An arginine on a helix of the target, an aldo/keto reductase from Actinomycetes, stood out at this site: the starting binder met it with a phenyl ring, a salt bridge and a hydrogen bond to its backbone. Nearby, the first strand of this 77-residue minibinder paired with a target strand. All structures, gains, losses and neutral effects described here were computational estimates, not measurements.

Target sequence: MRGARDYVLRSCDASLLRLGVEVIDLYYAHRPPQDVEIEETVGAMAELVEAGKVRHLGRSEVDGELLGRAHAVHPITAVQSEYSLWTRDVEAVTPVLAELGVGLVPYSPLGRGFLTGALDRSTLGEKDFRRTNPRFAGEAGEANEKIAQTVREVADRLGATPAQVALAWVYAQAERLGVAVATIPGTRSPARLEQNAAALELTLDAEALAALDPLSDQVRGERYAPAHTAEVARG

Starting binder, the first template: HEHELVILLPYEDEEDGNDIADATRIISTENEDGSTTFNIRIVTFDLDDEDAPDTELLWTLIFDANGKYESLTHERR

Modelled complex:
């Protein structure tokens, strides 16, 4: 990930031009940059705010210490991080989010499709990163199907889909964590977007929460972070 | 009554590691009947290859007067 000043400024100008707008309301920083310290990247983003090209700053995949460093350079409005029934690592950061008044924008709330129970792992495309994900592959993938089954059982009882249950659980965390949570899962499938938007109406009862809350303790396999290395460029 | 939200989200493409950006423009309109329409335009582009073609998604998302989901229409270009 590049975070050098010239790259940040050029990226913003390209986006303004492509959208035909004068202002970006929320500009997310890259993951921690490899070429510069985070303060230099956030400093460049603060120049965009001073220039009137950007209003608010966001960060992706930061821990509490890194967020504190970024926020000291310029206030951060939101953090984007993976959050779902079986990926709860960001909860370690939520006390810092609450203290600083920083919002949480979850991504992959459906466990990259696993939690829906509809994914046929045997048909994943040759380049699909999920084929080698520790949670999808082999014995771990087989063991983790019990998690998807539990979600399906809750969904059946509530007259909802497993996707709607997984999303509703994420929405319910805002009150429990004391942070603002806003999400619509990033999907390129219009049918899935419609289903996910409908999940905003679903309320999880105490029985559902009791069944869903312990699922992250049962997951096998590490959370698969996006690959950072370019030296392993193979098909 | 209309509001605009523009978001820039740079990220690494999970498949090949290129730096990608989603430039998203959201326009929300409160209609006379109390319903809300979101017009969402997403342009995805390669930060590392200025000659690569952009991808554009256009969505219209409607919530009724009670704030409940009603419909989605969409177009890809």
């Amino acid at each position: 990930m590049r975070g050098a000043r010239d790259y940040v400024l050029r990226s913003c100008d390209a986006s303004l031009l492509r959208l035909g707008v004068e202002v970006i309301d929320l500009y997310y920083a890259h993951r921690p940059p490899q070429d510069v310290e985070i303060e230099e990247t956030v400093g460049a983003m603060a120049e965009l705010v001073e220039a009137g090209k950007v209003r608010h700053l966001g960060r992706s995949e930061v821990d509490g210490e890194l967020l504190g460093r970024a926020h000291a350079v310029h206030p951060i409005t939101a953090v984007q991080s993976e959050y779902s029934l079986w990926t709860r690592d960001v909860e370690a950061v939520t006390p810092v989010l609450a203290e600083l008044g920083v919002g949480l924008v979850p991504y992959s709330p459906l466990g990259r499709g696993f939690l829906t129970g509809a994914l046929d792992r045997s048909t994943l495309g040759e380049k699909d990163f999920r084929r080698t994900n520790p949670r999808f592959a082999g014995e771990a993938g087989e063991a983790n199907e019990k998690i998807a089954q539990t979600v399906r059982e809750v969904a059946d009882r509530l007259g909802a889909t497993p996707a709607q249950v997984a999303l509703a659980w994420v929405y319910a965390q805002a009150e429990r964590l004391g942070v603002a949570v806003a999400t619509i899962p990033g999907t390129r499938s219009p049918a899935r977007l419609e289903q996910n938007a409908a999940a905003l109406e679903l309320t999880l009862d105490a029985e559902a929460l009791a069944a869903l809350d312990p699922l992250s303790d049962q997951v096998r396999g590490e959370r698969y972070a996006p690959a950072h290395t370019a030296e392993v460029a193979r098909g | 009554h209309e509001h605009e939200l523009v978001i820039l989200l740079p990220y690494e493409d999970e498949e090949d590691g290129n730096d990608i950006a989603d430039a998203t423009r959201i326009i929300s309109t409160e209609n006379e009947d109390g319903s809300t329409t979101f017009n969402i335009r997403i342009v995805t582009f390669d930060l590392d290859d200025e000659d690569a073609p952009d991808t554009e998604l256009l969505w219209t998302l409607i919530f009724d007067a009670n704030g409940k989901y009603e419909s989605l229409t969409h177009e890809r270009r």

## Leu8Val + Thr24Met

Binder Leu8, in strand 1, lay against target Ser15 and Tyr27 and shared backbone hydrogen bonds with Leu26 and Tyr28. Binder Thr24, in strand 2, only grazed target Leu19. Leu8Val + Thr24Met improved predicted binding, and the variant became the template.

Val8 kept the old contacts and added target Ile24, while Met24 remained marginal. A compact, beta-branched residue probably suited the paired strand, although neither substitution was tested alone.

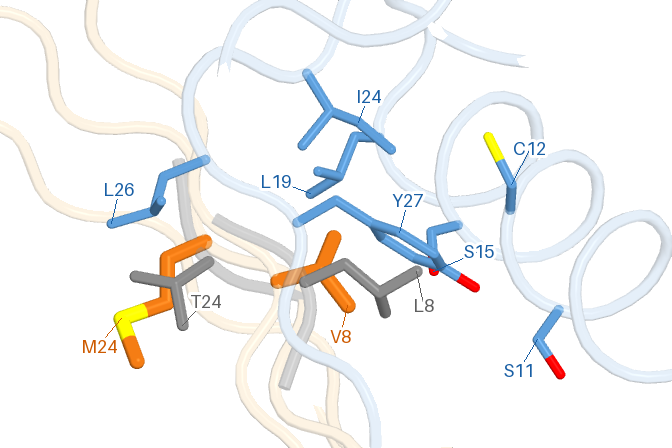
Leu8Val + Thr24Met, with old side chains in gray, new ones in orange and target residues, including Ser15, Leu19, Ile24 and Tyr27, in blue. Each close-up shows one of several predicted models, with close polar atoms joined by dashes; some don't hold up in repeat predictions, and the text doesn't count them.

## Glu15Gln + Phe45Glu

Binder Glu15, in a loop, brushed target Lys127, and binder Phe45, in strand 3, covered Ala14, Ser15 and Arg18 on the target helix. The variant gave a large loss in predicted affinity.

No reliable complex emerged. Putting a carboxylate where a ring had covered the helix was a plausible cause, but its effect could not be separated from that of Glu15Gln.

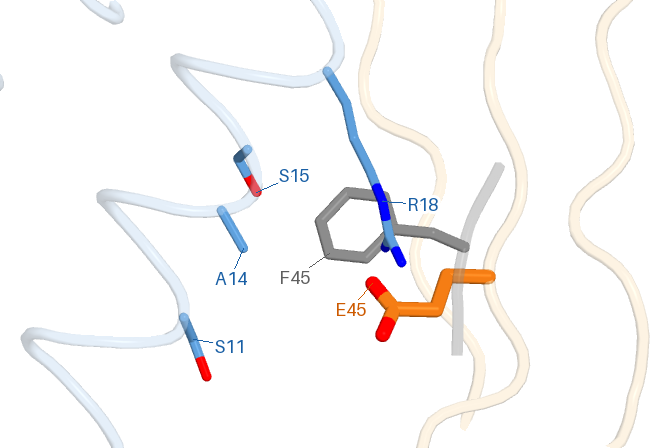
Phe45Glu beside target Ser11, Ala14, Ser15 and Arg18.

## Glu4Pro + Trp59Ile

Binder Glu4, in strand 1, made only glancing contact with target Val21 and Asp25, while binder Trp59, in strand 4, rested on target Arg188 and Leu193. When both substitutions were introduced, the computed verdict was severe impairment.

The binder could not be placed with confidence. Proline lacks a backbone amide hydrogen and may have distorted the pairing strand, though this variant alone could not assign the blame.

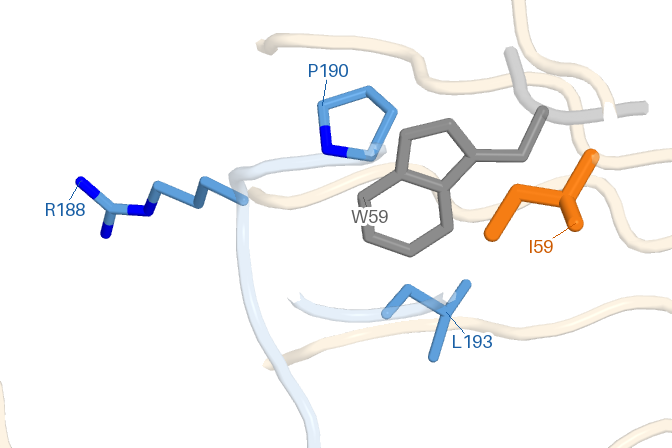
Trp59Ile with target Arg188, Pro190 and Leu193.

## Thr44Asp + Leu47Lys

Binder Thr44, in strand 3, had no consistent target partner. Binder Leu47, in a loop, touched target Ser11 and made a backbone hydrogen bond to Tyr7. The variant showed poorer predicted binding.

Asp44 formed a salt bridge with target Arg188, and Lys47 hydrogen-bonded to target Ser11. However, binder Val8 and Ala23 lost target Ser15, and binder Phe45 lost target Ala14. The new polar contacts apparently did not repay the looser fit along the helix.

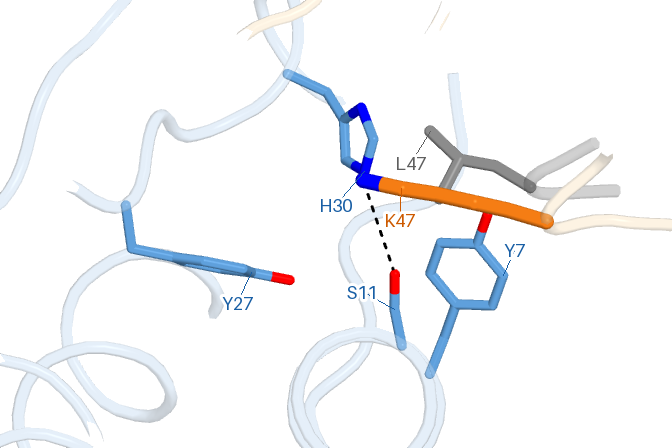
Leu47Lys near target Tyr7, Ser11, Tyr27 and His30.

## Glu4Asn

Binder Glu4 sat at the fringe of the strand pairing, just reaching target Val21 and Asp25. Glu4Asn weakened modelled binding.

Asn4 skimmed only Asp25, and binder Trp59 picked up target Pro185. These contacts did not explain the loss; asparagine's low preference for strands may have contributed.

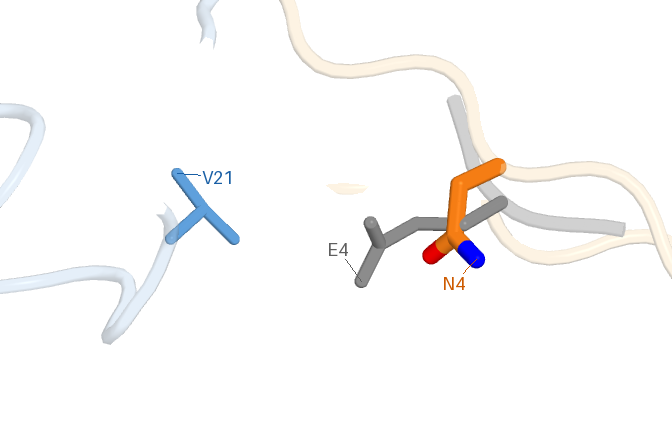
Glu4Asn next to target Val21.

## Glu14Leu + Arg41Trp

Binder Glu14, in a loop, formed a salt bridge with target Arg112. Binder Arg41, in strand 3, hydrogen-bonded to the backbone of target Arg18 and Leu19. The variant led to a steep drop in predicted affinity.

Leu14 settled against target Phe129 and Trp41 against target Leu19, while binder Ala23 lost target Ser15. Nonpolar contact seemed a poor exchange for the polar links, particularly at a helix end, where exposed carbonyls suit arginine. Either substitution could have dominated.

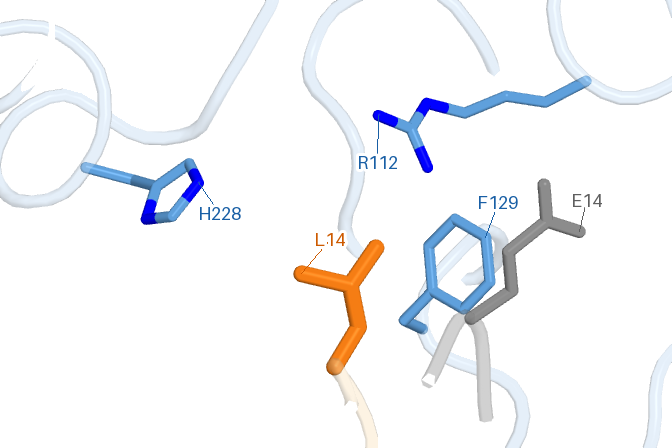
Glu14Leu with target Arg112, Phe129 and His228, the old binder superimposed on the new pose.

## Glu4Arg + Arg25Phe

Binder Glu4 lightly touched target Val21 and Asp25, and binder Arg25, in strand 2, leaned on the same valine. With both replaced, binding was predicted to be impaired.

The new side chains kept those contacts, but binder Ala23, Val43 and Phe45 lost target Ser15, Arg18 and Ala14, respectively. This suggested a shift of the sheet against the helix, which could not be traced to either substitution alone.

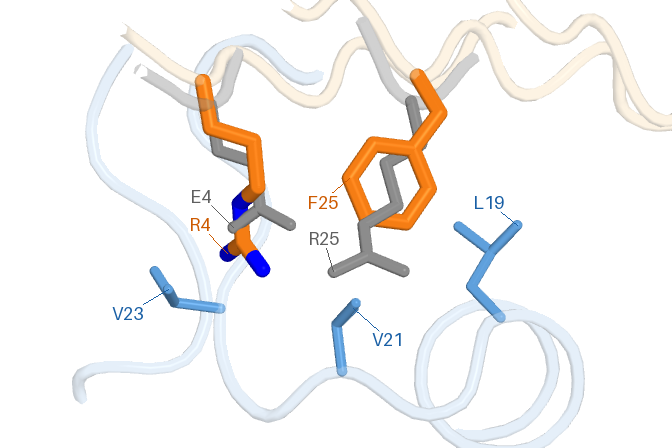
Glu4Arg + Arg25Phe around target Leu19, Val21 and Val23.

## Asp19Ile

In the template, binder Asp19, in strand 2, contacted target Met1. The Asp19Ile variant showed better computed binding and became the template.

Ile19 lay against target Tyr7 and His30. Binder Leu47 gained packing and a backbone hydrogen bond with target Arg10, and binder Asp48 gained packing with target Tyr7. A hydrophobic side chain probably matched the tyrosine and histidine rings better than a carboxylate did.

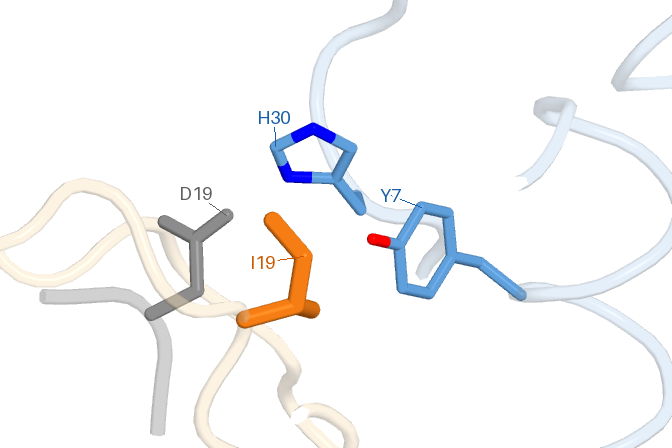
Asp19Ile with target Tyr7 and His30, the old binder superimposed on the new pose.

## Leu5Tyr

Binder Leu5, in strand 1, rested against target Asp25. Leu5Tyr weakened predicted binding.

Tyr5 hardly reached Asp25. Binder Arg41 gained a hydrogen bond to the backbone of target Leu19, but binder Ala23, Leu47 and Trp59 each lost some packing. The larger, stiffer side chain may have unsettled the sheet's fit.

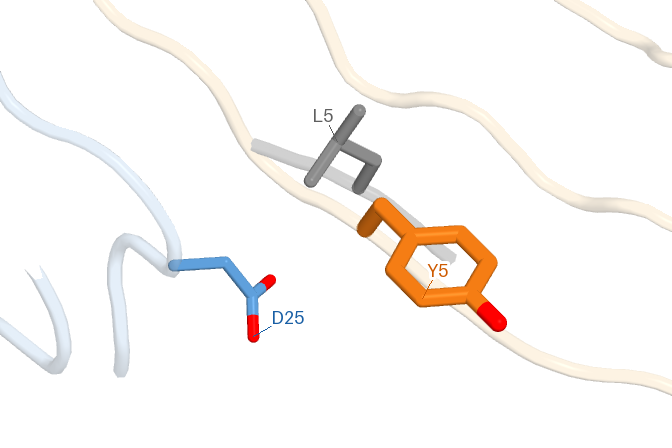
Leu5Tyr opposite target Asp25.

## Glu15Asp

Binder Glu15 had only a faint contact with target Lys127. Glu15Asp gave roughly equal predicted affinity, and the template was retained.

The shorter Asp15 had no persistent partner, while binder Leu9 reached target Gln80 and binder Glu14 formed a salt bridge with target Arg112. This loop position was probably peripheral enough to accept either acid.

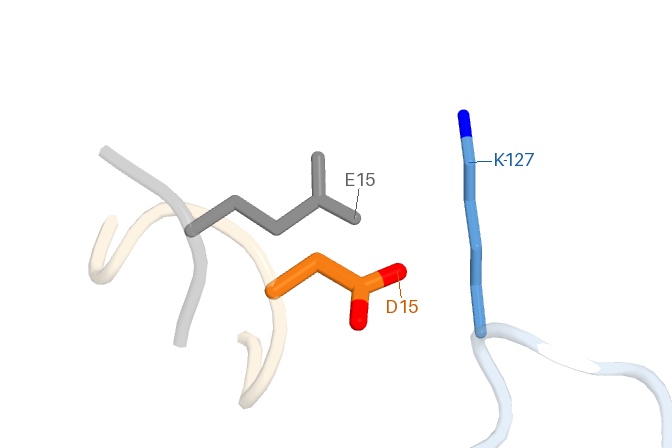
Glu15Asp near target Lys127.

## Val8Trp

Binder Val8 sat among target Ser15, Ile24 and Tyr27, its backbone paired with Leu26 and Tyr28. When Val8Trp was introduced, the computed verdict for binding was strong impairment.

Trp8 kept the pairing, extended to target Ser11 and Tyr28, and hydrogen-bonded to Ser15. Yet binder Leu47 lost its hydrogen bond to target Arg10, and binder Asp48 lost target Tyr7. The indole probably crowded the space between strand and helix at the expense of that loop.

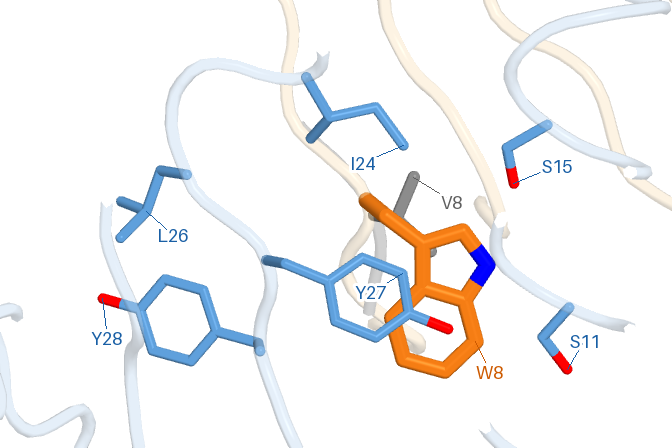
Val8Trp among target Ser11, Ser15, Ile24, Leu26, Tyr27 and Tyr28.

## Ile19Leu

Binder Ile19 lay on target Tyr7 and His30. The Ile19Leu variant showed essentially unchanged predicted binding, so isoleucine stayed.

Leu19 held both rings and added target Arg2, while binder Leu47 lost target Arg10. Hydrophobic character seemed to matter more here than branching.

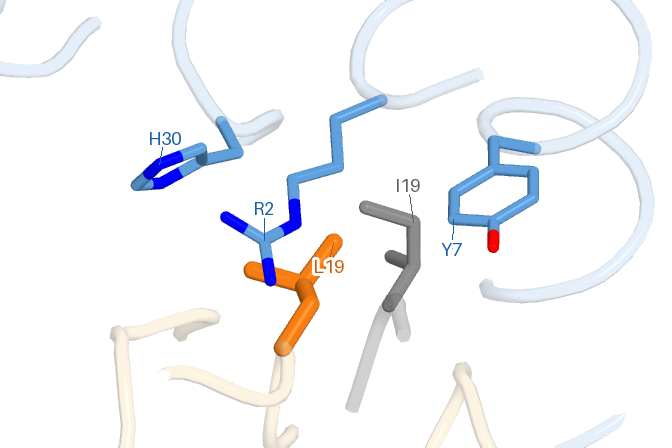
Ile19Leu with target Arg2, Tyr7 and His30.

## Ala23Tyr

Binder Ala23, in strand 2, met the target helix at Ser15 and Leu19. Ala23Tyr greatly weakened modelled binding.

Tyr23 kept both partners and hydrogen-bonded to Ser15, and contacts appeared elsewhere with target Gln80 and Arg112. However, binder Ile7, Val8 and Ile19 lost packing with target Tyr28, Ser15 and Tyr7, respectively. The ring likely acted as a wedge where a methyl group had fitted.

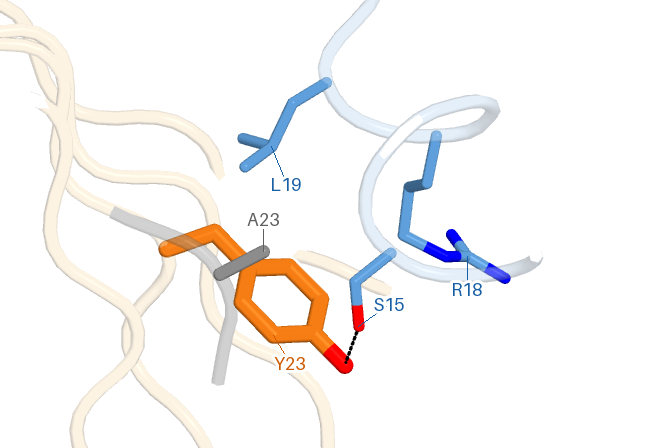
Ala23Tyr facing target Ser15, Arg18 and Leu19.

## Trp59Phe

Binder Trp59 spanned target Arg188, Pro190 and Leu193. Trp59Phe produced a large loss in predicted affinity.

There was no dependable bound structure, so contacts could not explain the result. Keeping an aromatic ring was evidently not sufficient.

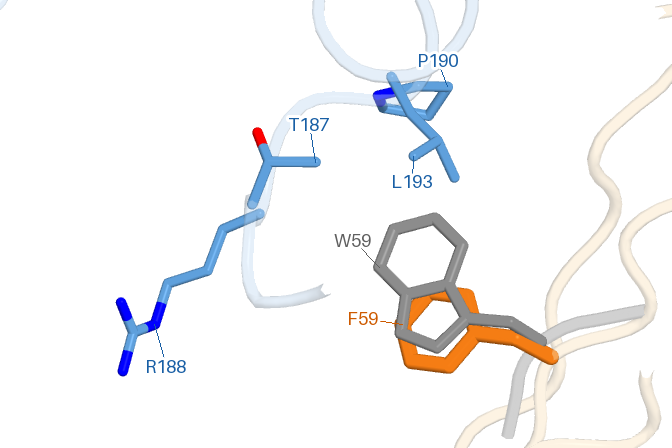
Trp59Phe with target Thr187, Arg188, Pro190 and Leu193, the variant superimposed on the template's pose.

## Trp59Ile

Binder Trp59, still against target Arg188, Pro190 and Leu193, was replaced by isoleucine with no accompanying substitution. The predicted verdict for binding was improvement, and the variant became the template.

Ile59 gave up Arg188 but kept Pro190 and Leu193. Binder Leu57, Phe63 and Tyr69 gained target Pro190, Leu200 and Ala198, respectively. A compact, strand-favoring side chain may have seated the sheet better than either aromatic did. This also pointed to proline as the problem in Glu4Pro + Trp59Ile, although that variant lacked Asp19Ile.

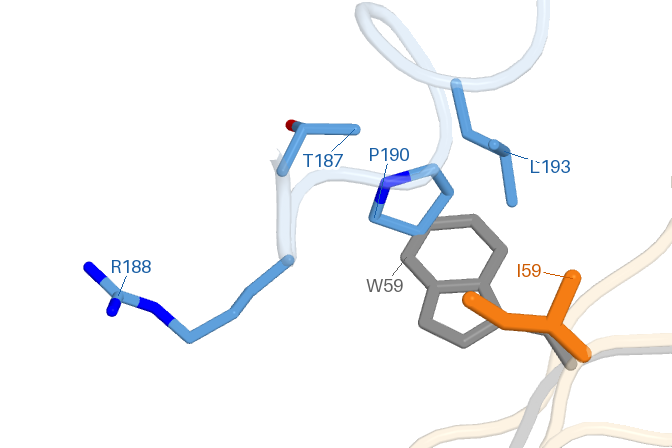
Trp59Ile beside target Thr187, Arg188, Pro190 and Leu193.

## The resulting design and the target's preferences

The best design carried Leu8Val + Asp19Ile + Thr24Met + Trp59Ile. It ranked far above the start in predicted binding, with a confidently modelled interface.

Final sequence: HEHELVIVLPYEDEEDGNIIADAMRIISTENEDGSTTFNIRIVTFDLDDEDAPDTELLITLIFDANGKYESLTHERR

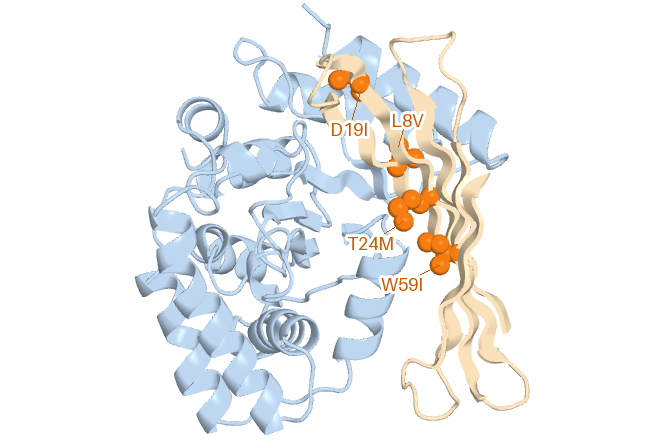
The final complex, with the target in pale blue, the binder in pale orange and side chains that differ from the start as orange spheres.

The predictions favored a binder anchored by backbone pairing of its Val6 and Val8 with target Asp25, Leu26 and Tyr28. Around that anchor they preferred modest nonpolar side chains on the binder: leucine at 5, valine at 8, isoleucine or leucine at 19, alanine at 23 and isoleucine at 59. In the best model, binder Arg41, Phe45 and Asp54 engaged target Arg18, and binder Leu47 and Asp48 held target Tyr7. Binder Leu57, Ile59, Leu61, Phe63, Tyr69 and Leu72 covered the target's helical stretch from Pro190 to Leu200.

The predictions disfavored the aromatic replacements tried at binder positions 5, 8, 23 and 59, as well as asparagine at 4. Proline at 4, charge at 45 or 47, and removal of Glu14 or Arg41 also looked risky, though each was tested only in a pair. Across the series, a new hydrogen bond or salt bridge tended not to compensate for lost packing against the target helix bearing Ser15.